A loop lysine, the first of an adjacent pair, sits at the centre of this site on a bacterial VOC domain-containing protein. Acidic residues lie nearby, along with a small patch of valine, alanine and glycine. The binder was a 118-residue nanobody, numbered sequentially along its chain. All structures and binding outcomes here are computational estimates, and none was measured in an experiment.

Target sequence: MNISFVTIPVYSIDETIRFYQEVLDFEVVTRFAAGPQMEIVFMADKKGNQLEFIQRGNEKIEHDGLISIGFYVDDITATEAYLRKHNVNITAAPITLPSGVKLMHAHDLNGVALGFVQRP

Starting nanobody: QVQLVESGGGLVQAGGSLRLSCAASRSNFKILGMGWYRQAPGKQRELVADIGRYGSTDYADSVKGRFTIARDNAKNTAYLQMNSLKPEDTAVYYCNAVALRDTIQELWGQGTQVTVSS

In silico complex, binder last:
């Protein structure tokens, strides 16, 4: 078994595409209607790892932060400045652990938890 | 069929510089990521650097600050500027690209020898 994609409910496909393209360098793979009031987009990062975003017109979306999407970064200070420039909701500013690992937490526009990790 | 056309490489003295380039030919494909991996004799192939369609980059720790990756999306071409070269950088460097048309496909170049002498 291999992870092929992760499914994420969203409130707006258009706003989600805009965020993931502009902030995280994802690209649209395919977009289609999957039934009444249901729209789906698959997006991929530069390595081809895919997320499936699903909008259902009659559902409320609440993300509890129990699952997060993690990104390794080269420079967490530069990443923080970049995210602030794009008005991303940073939920925990960078900290340095005893191991030398640097961590920062944010949310996407849907309240999905994002983790940014600089390895020592 | 998309092919990766590689150029650059060769023999250089330690402290020298080289520039690799990699072009995706005849592309009606959307090229997501482009970059280089390298493989020294007896070692596993490792990521050197890559760059996303919208300019996000990753570097191996061993090359950070010395190598710079860039891309020209109009030409579907990536460039790796390798400065302050060390004997440890000696390897075969493989261009890699992630291409999208109907499906996502991973593409590899033929490889380019880089040799750094002391």
């Amino acid at each position: 078994m291999n992870i092929s994609f992760v499914t994420i409910p969203v409130y707006s496909i258009d706003e989600t595409i805009r965020f993931y393209q502009e902030v995280l360098d994802f690209e649209v793979v395919t977009r289609f209607a999957a039934g009444p009031q249901m729209e789906i987009v698959f997006m991929a990062d530069k390595k081809g790892n895919q997320l499936e975003f699903i909008q259902r017109g009659n559902e409320k979306i609440e993300h509890d932060g129990l699952i997060s999407i993690g990104f390794y970064v080269d420079d967490i200070t530069a990443t923080e400045a970049y995210l602030r420039k794009h008005n991303v909701n940073i939920t925990a500013a960078p900290i340095t652990l005893p191991s030398g690992v640097k961590l920062m937490h944010a949310h996407d526009l849907n309240g999905v938890a994002l983790g940014f990790v600089q390895r020592p | 069929q998309v092919q990766l056309v590689e150029s650059g490489g060769g023999l250089v003295q330690a402290g020298g510089s080289l520039r690799l380039s990699c072009a995706a030919s005849r592309s009606n494909f959307k090229i997501l990521g482009m970059g280089w991996y390298r493989q020294a004799p007896g070692k596993q192939r490792e990521l050197v650097a890559d760059i996303g369609r919208y300019g996000s980059t990753d570097y191996a720790d061993s090359v950070k600050g010395r190598f710079t990756i860039a891309r020209d999306n109009a030409k579907n071409t990536a460039y790796l500027q390798m400065n302050s070269l060390k004997p440890e950088d000696t390897a075969v460097y493989y261009c890699n690209a992630v291409a999208l048309r109907d499906t996502i496909q991973e593409l590899w170049g033929q490889g380019t020898q880089v040799t750094v002498s002391s």

In the starting model, that lysine, the target's K46, formed salt bridges with binder D50 and D58 and a backbone hydrogen bond with binder G33. Its neighbour K47 met binder Y37, D50 and V98. Binder residues 53 to 56 in CDR2 hydrogen-bonded to the target's D25, while binder K30 and R53 paired with the target's E27. In CDR3, L100 rested on the target's V29, and I104 on its G48 and Q50.

Each round made one change to the best design so far, and only improvements were carried forward.

## Round 1: L32F

L32F, in CDR1, was predicted to weaken binding greatly. The leucine had packed against the target's E27 and K46, whereas the phenylalanine variant had no reliable bound model. A rigid ring may be too bulky beside binder G33, where the two backbones meet.

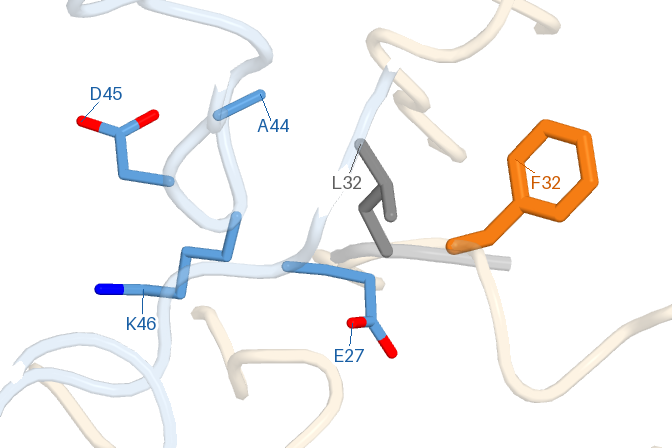
L32F overlaid on the earlier pose near target E27, A44, D45 and K46, with the old side chain gray, the new one orange and target residues blue. Only one of the repeated predictions is pictured each time, with dashes for its possible hydrogen bonds; the text counts only contacts that most of the models share.

## Round 2: I104L

In CDR3, I104L was predicted to strengthen binding, and it was kept. Leucine retained isoleucine's packing on the target's G48 and Q50 and also reached V29. Elsewhere, binder L32 gained contact with target A44, and binder Y54 with target Q21. Moving the side-chain branch one carbon outward probably suited this small, mostly nonpolar patch.

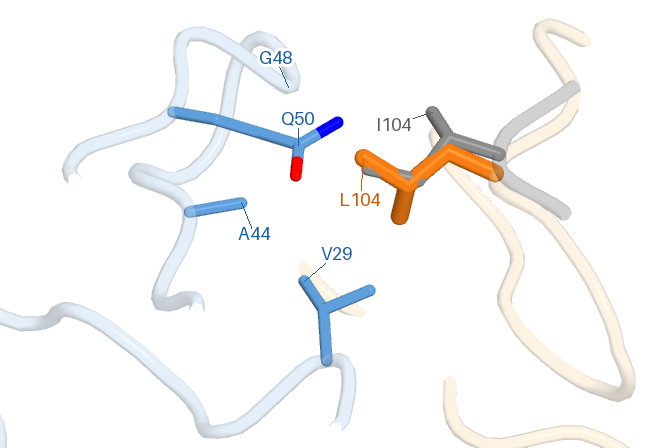
I104L with target V29, A44, G48 and Q50.

## Round 3: V98E

The CDR3 change V98E was predicted to be deleterious. Valine had packed on the target's K47. Glutamate touched both K47 and G48 but formed no salt bridge with the lysine, and binder L104 lost its packing on target V29 and Q50. The longer side chain may have displaced CDR3 without gaining a charge pair in return.

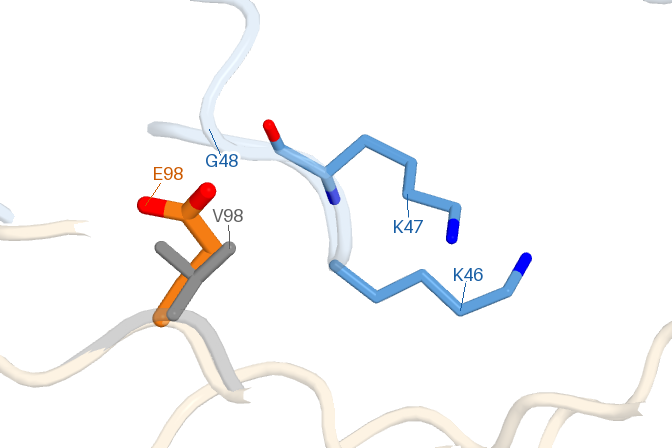
V98E beside target K46, K47 and G48.

## Round 4: G52T

A large loss of binding was predicted for G52T in CDR2. The glycine had only grazed the target's D25 and K46, and with threonine the complex could not be modelled with confidence. Glycine may leave the room, or allow the backbone shape, that this loop needs to approach D25.

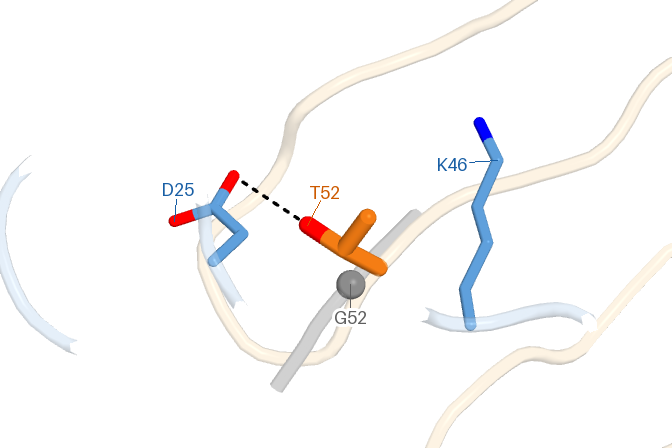
G52T near target D25 and K46.

## Round 5: I51Y

I51Y, also in CDR2, was predicted to be strongly deleterious. Isoleucine had made only marginal contact with the target's K46, and tyrosine left no trustworthy pose. Position 51 usually faces a nanobody's core, so a large ring could have disturbed the support for the loop.

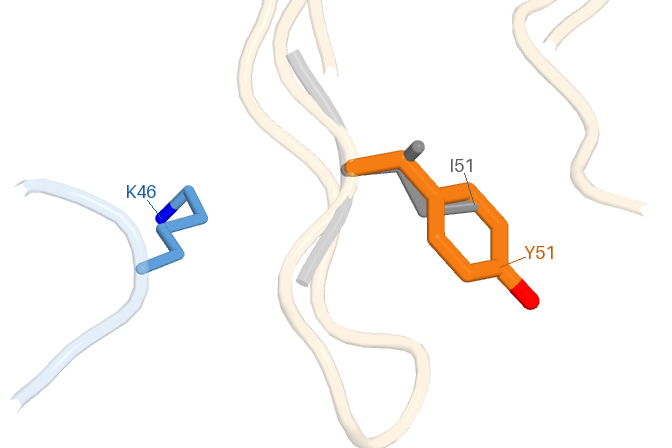
I51Y overlaid on the earlier pose near target K46.

## Round 6: V98Y

With V98Y in CDR3, predicted binding weakened sharply. Tyrosine kept valine's packing on the target's K47, hydrogen-bonded to its backbone and reached G48. Binder K30 also gained a salt bridge to target E27. However, binder L104 came away from target V29 and Q50, and binder L32 from target A44. As with glutamate, a larger residue here seemed to cost packing nearby.

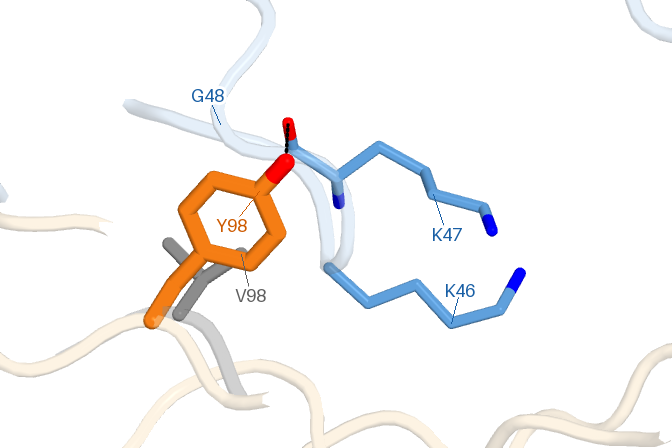
V98Y beside target K46, K47 and G48.

## Round 7: G52R

G52R was predicted to weaken binding severely. Although this CDR2 glycine lay close to the target's acidic D25, arginine produced no dependable bound structure. Together with the threonine result, this suggested that space or backbone geometry mattered more here than charge.

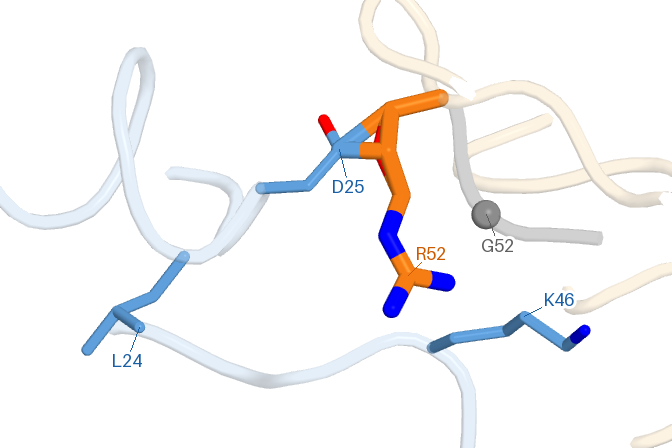
G52R near target L24, D25 and K46.

## Round 8: I51F

The prediction for I51F in CDR2 was deleterious, though less so than for tyrosine. Like isoleucine, phenylalanine scarcely met the target's K46. Binder S56 and V98 gained contacts with that lysine and binder K30 paired with target E27, but the backbone hydrogen bond between binder G33 and target K46 disappeared. The ring probably acted indirectly, by shifting the neighbouring loops.

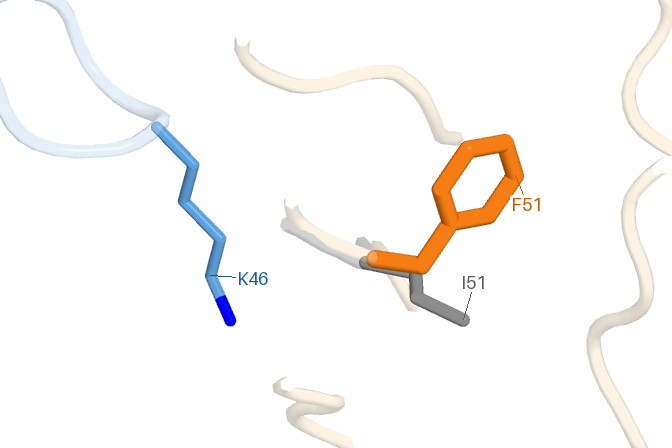
I51F near target K46.

## Round 9: V98P

Proline in CDR3, V98P, was predicted to be highly deleterious. Valine's packing on the target's K47 gave way to a complex with no credible pose. Proline lacks a backbone NH and restricts the chain, so it may have distorted the strand leading into the loop.

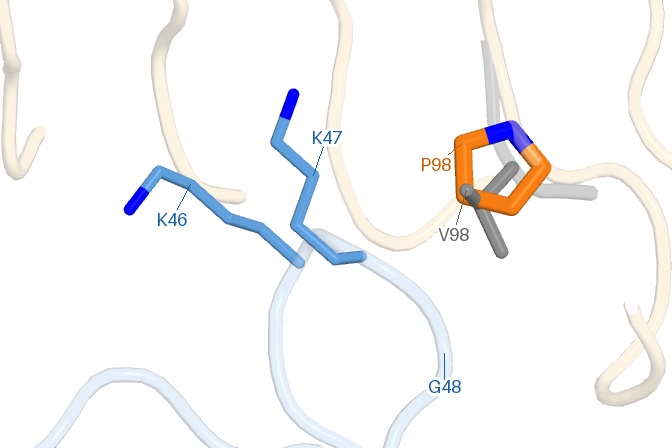
V98P overlaid on the earlier pose near target K46, K47 and G48.

## Round 10: S56G

S56G, in CDR2, was predicted to weaken binding substantially. Serine had packed on the target's D25 and hydrogen-bonded to it through both side chain and backbone. Glycine kept only the backbone bond. The small hydroxyl therefore appeared important for holding the aspartate, although added loop flexibility may also have contributed.

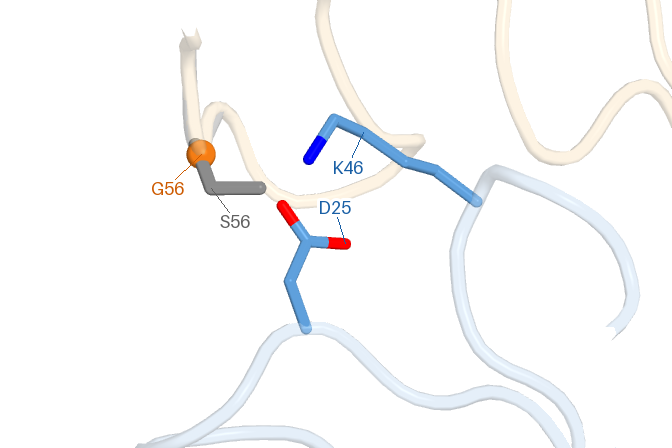
S56G with target D25 and K46.

## Round 11: D50E

Lengthening the CDR2 acid with D50E was predicted to be neutral, and aspartate was retained. It had formed salt bridges with the target's K46 and K47. Glutamate packed on both lysines but paired only with K47, so extra packing may have offset the lost salt bridge.

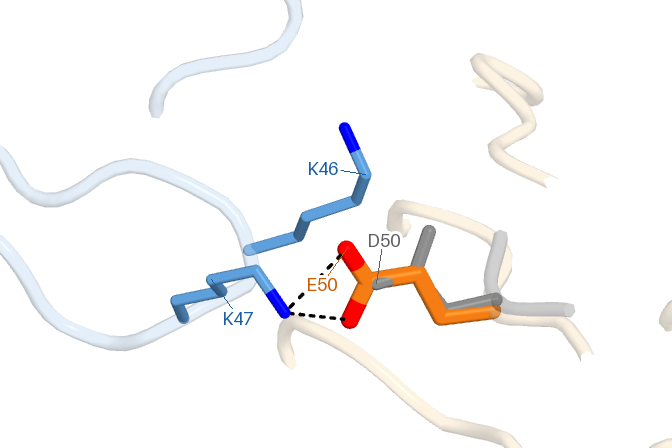
D50E facing target K46 and K47.

## Round 12: Y54R

Y54R, in CDR2, was predicted to be beneficial and joined I104L in the best design so far. Tyrosine had hydrogen-bonded to the target's Q21 and E27 and packed on both, as well as on D25. Arginine kept the D25 contacts and left E27, packing on Q21 and E22 and hydrogen-bonding to the Q21 backbone.

Binder K30 gained a salt bridge to target E27, while binder K64 lost its packing on target D74. A long, positive side chain plausibly suited this acidic surface, even without a salt bridge of its own.

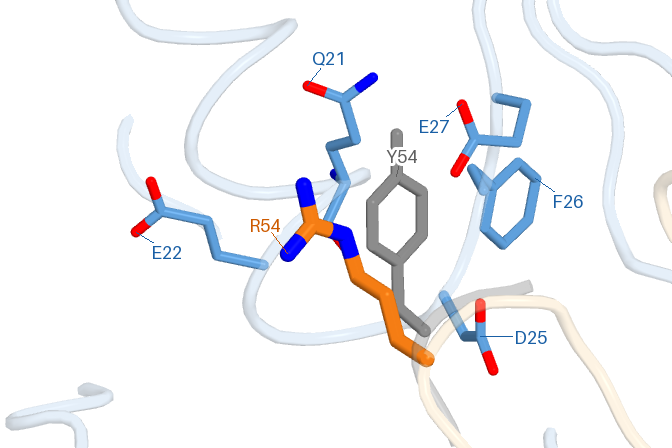
Y54R among target Q21, E22, D25, F26 and E27.

## Round 13: L104Y

Predicted binding fell steeply with L104Y in CDR3. Leucine had packed on the target's V29, G48 and Q50, but tyrosine merely brushed G48 and Q50, and binder L32 lost target A44. New contacts from binder Y59 and K64 to target D74 did not compensate. The ring seemed a poor fit for the patch.

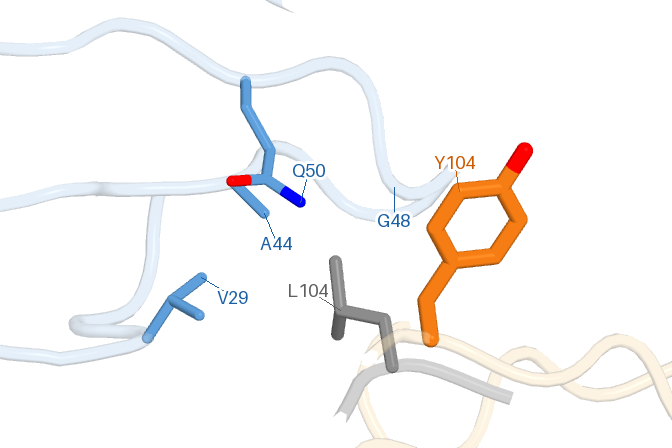
L104Y with target V29, A44, G48 and Q50.

## Round 14: K30P

In CDR1, K30P was predicted to weaken binding. Lysine had packed and formed a salt bridge with the target's E27, and had hydrogen-bonded to the backbone of target V28. Proline made no lasting contact. Losing the charged side chain was the likely cause, though a stiffer loop could also have mattered.

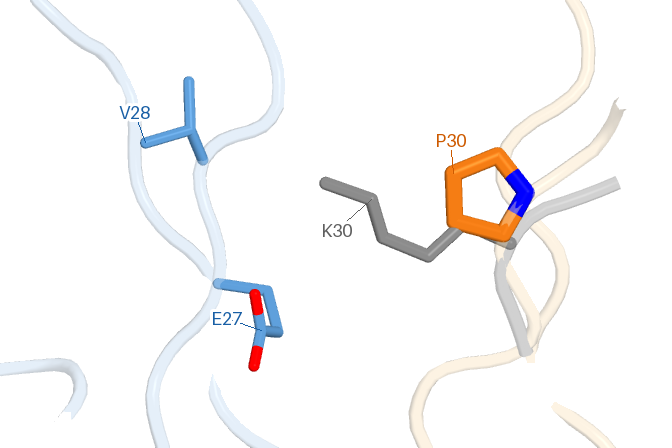
K30P near target E27 and V28.

## Round 15: L104F

L104F was predicted to be strongly deleterious. In this CDR3 position, phenylalanine kept leucine's packing on the target's V29, G48 and Q50 and added A44. However, binder L32 shifted from target A44 to K46, and binder K30 lost its packing and salt bridge with target E27. Gains between binder R54 and target E27, and binder K64 and target D74, did not make up for it. Both aromatic residues at 104 cost L32 its A44 contact, suggesting that a ring unsettles the neighbouring CDR1.

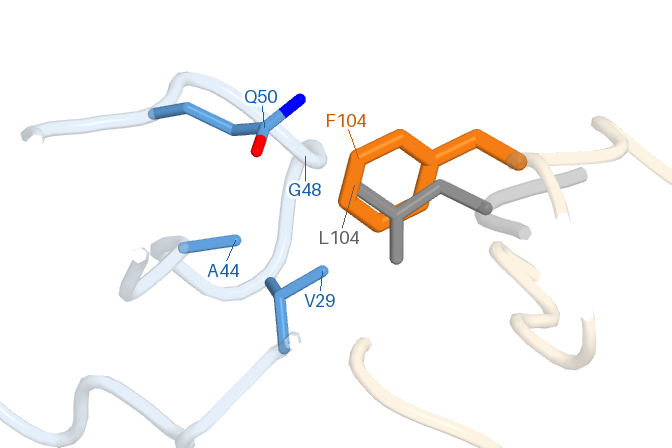
L104F with target V29, A44, G48 and Q50.

## Round 16: R54N

Weaker binding was predicted for R54N in CDR2. Asparagine preserved arginine's contacts with the target's D25 and its hydrogen bond to the Q21 backbone, but no longer packed on Q21 or E22. Binder K30 also lost packing on target E27, while binder K64 regained it on target D74. The shorter, neutral residue probably lacked arginine's reach and its attraction to the acidic surface.

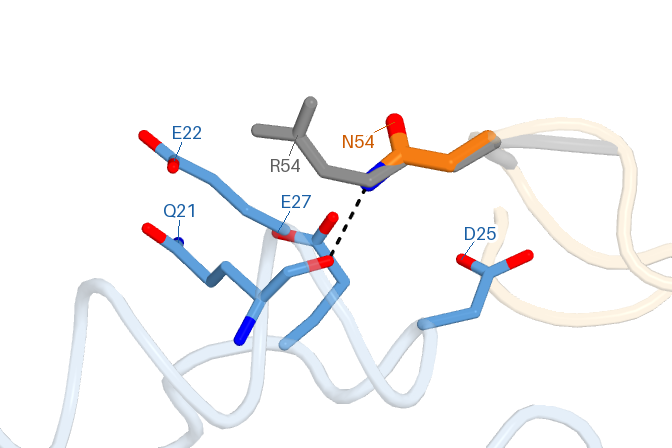
R54N among target Q21, E22, D25 and E27.

## Round 17: Y59M

Y59M, at the end of CDR2, left predicted binding about the same and was not kept. Tyrosine and methionine each barely reached the target's D74, consistent with a peripheral position where the side chain contributes little.

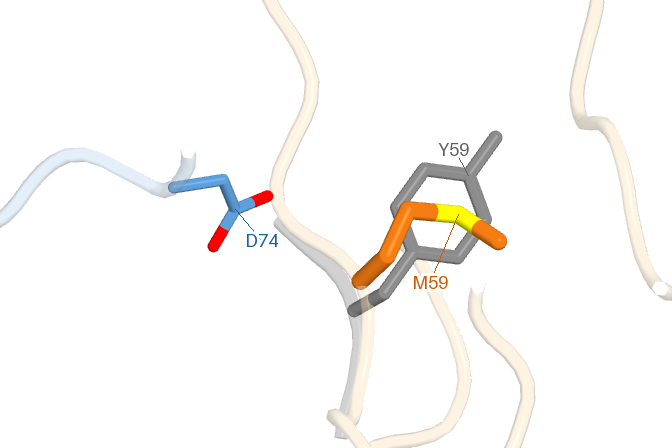
Y59M near target D74.

## Round 18: D50G

D50G, in CDR2, was predicted to be deleterious. Aspartate's salt bridges to the target's K46 and K47 vanished, and glycine hardly touched K46. Binder K30 lost packing on target E27. Binder K64 gained packing on target D74, and binder D58 was no longer close to that like charge, but neither shift was enough. Since glutamate had been tolerated, a negative charge facing the lysines appeared to be what mattered.

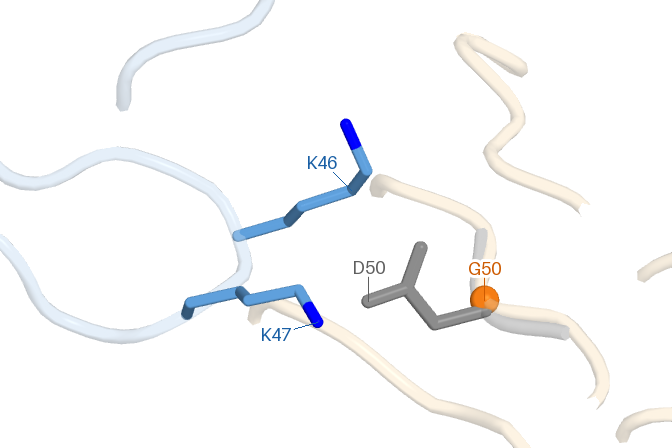
D50G facing target K46 and K47.

## The best design and what the predictions favor

The best design overall carried I104L/Y54R. Its interface was modelled with confidence, and it was predicted to bind much more strongly than the starting nanobody.

Final nanobody: QVQLVESGGGLVQAGGSLRLSCAASRSNFKILGMGWYRQAPGKQRELVADIGRRGSTDYADSVKGRFTIARDNAKNTAYLQMNSLKPEDTAVYYCNAVALRDTLQELWGQGTQVTVSS

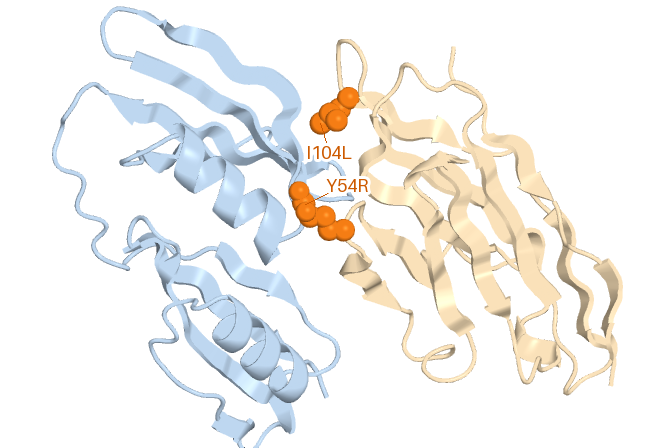
The final complex, with the target pale blue, the binder pale orange and the side chains changed by I104L/Y54R as orange spheres.

The predictions favor a binder that matches the site's charges. The target's K46 and K47 call for an acid at binder position 50, either aspartate or glutamate. The target's acidic face suits lysine at binder 30 against E27, serine at 56 against D25, and arginine at 54 reaching Q21 and E22. Binder G33, Y37, R53, G55, D58, K64 and L100 also made contacts in the final model, but were never varied.

For packing, the predictions favor modest aliphatic side chains: leucine at binder 104 on target V29, G48 and Q50, leucine at 32 on target E27 and A44, and valine at 98 on target K47. Binder I51 and G52 are best preserved despite their slight contact, whereas position 59 tolerated methionine.

The changes to avoid, by these predictions, are aromatic rings at binder 32, 51, 98 and 104, proline at 30 or 98, glutamate at 98, threonine or arginine at 52, and shortening the polar side chains at 50, 54 and 56. A new contact at one position was often outweighed when it came with lost contacts elsewhere.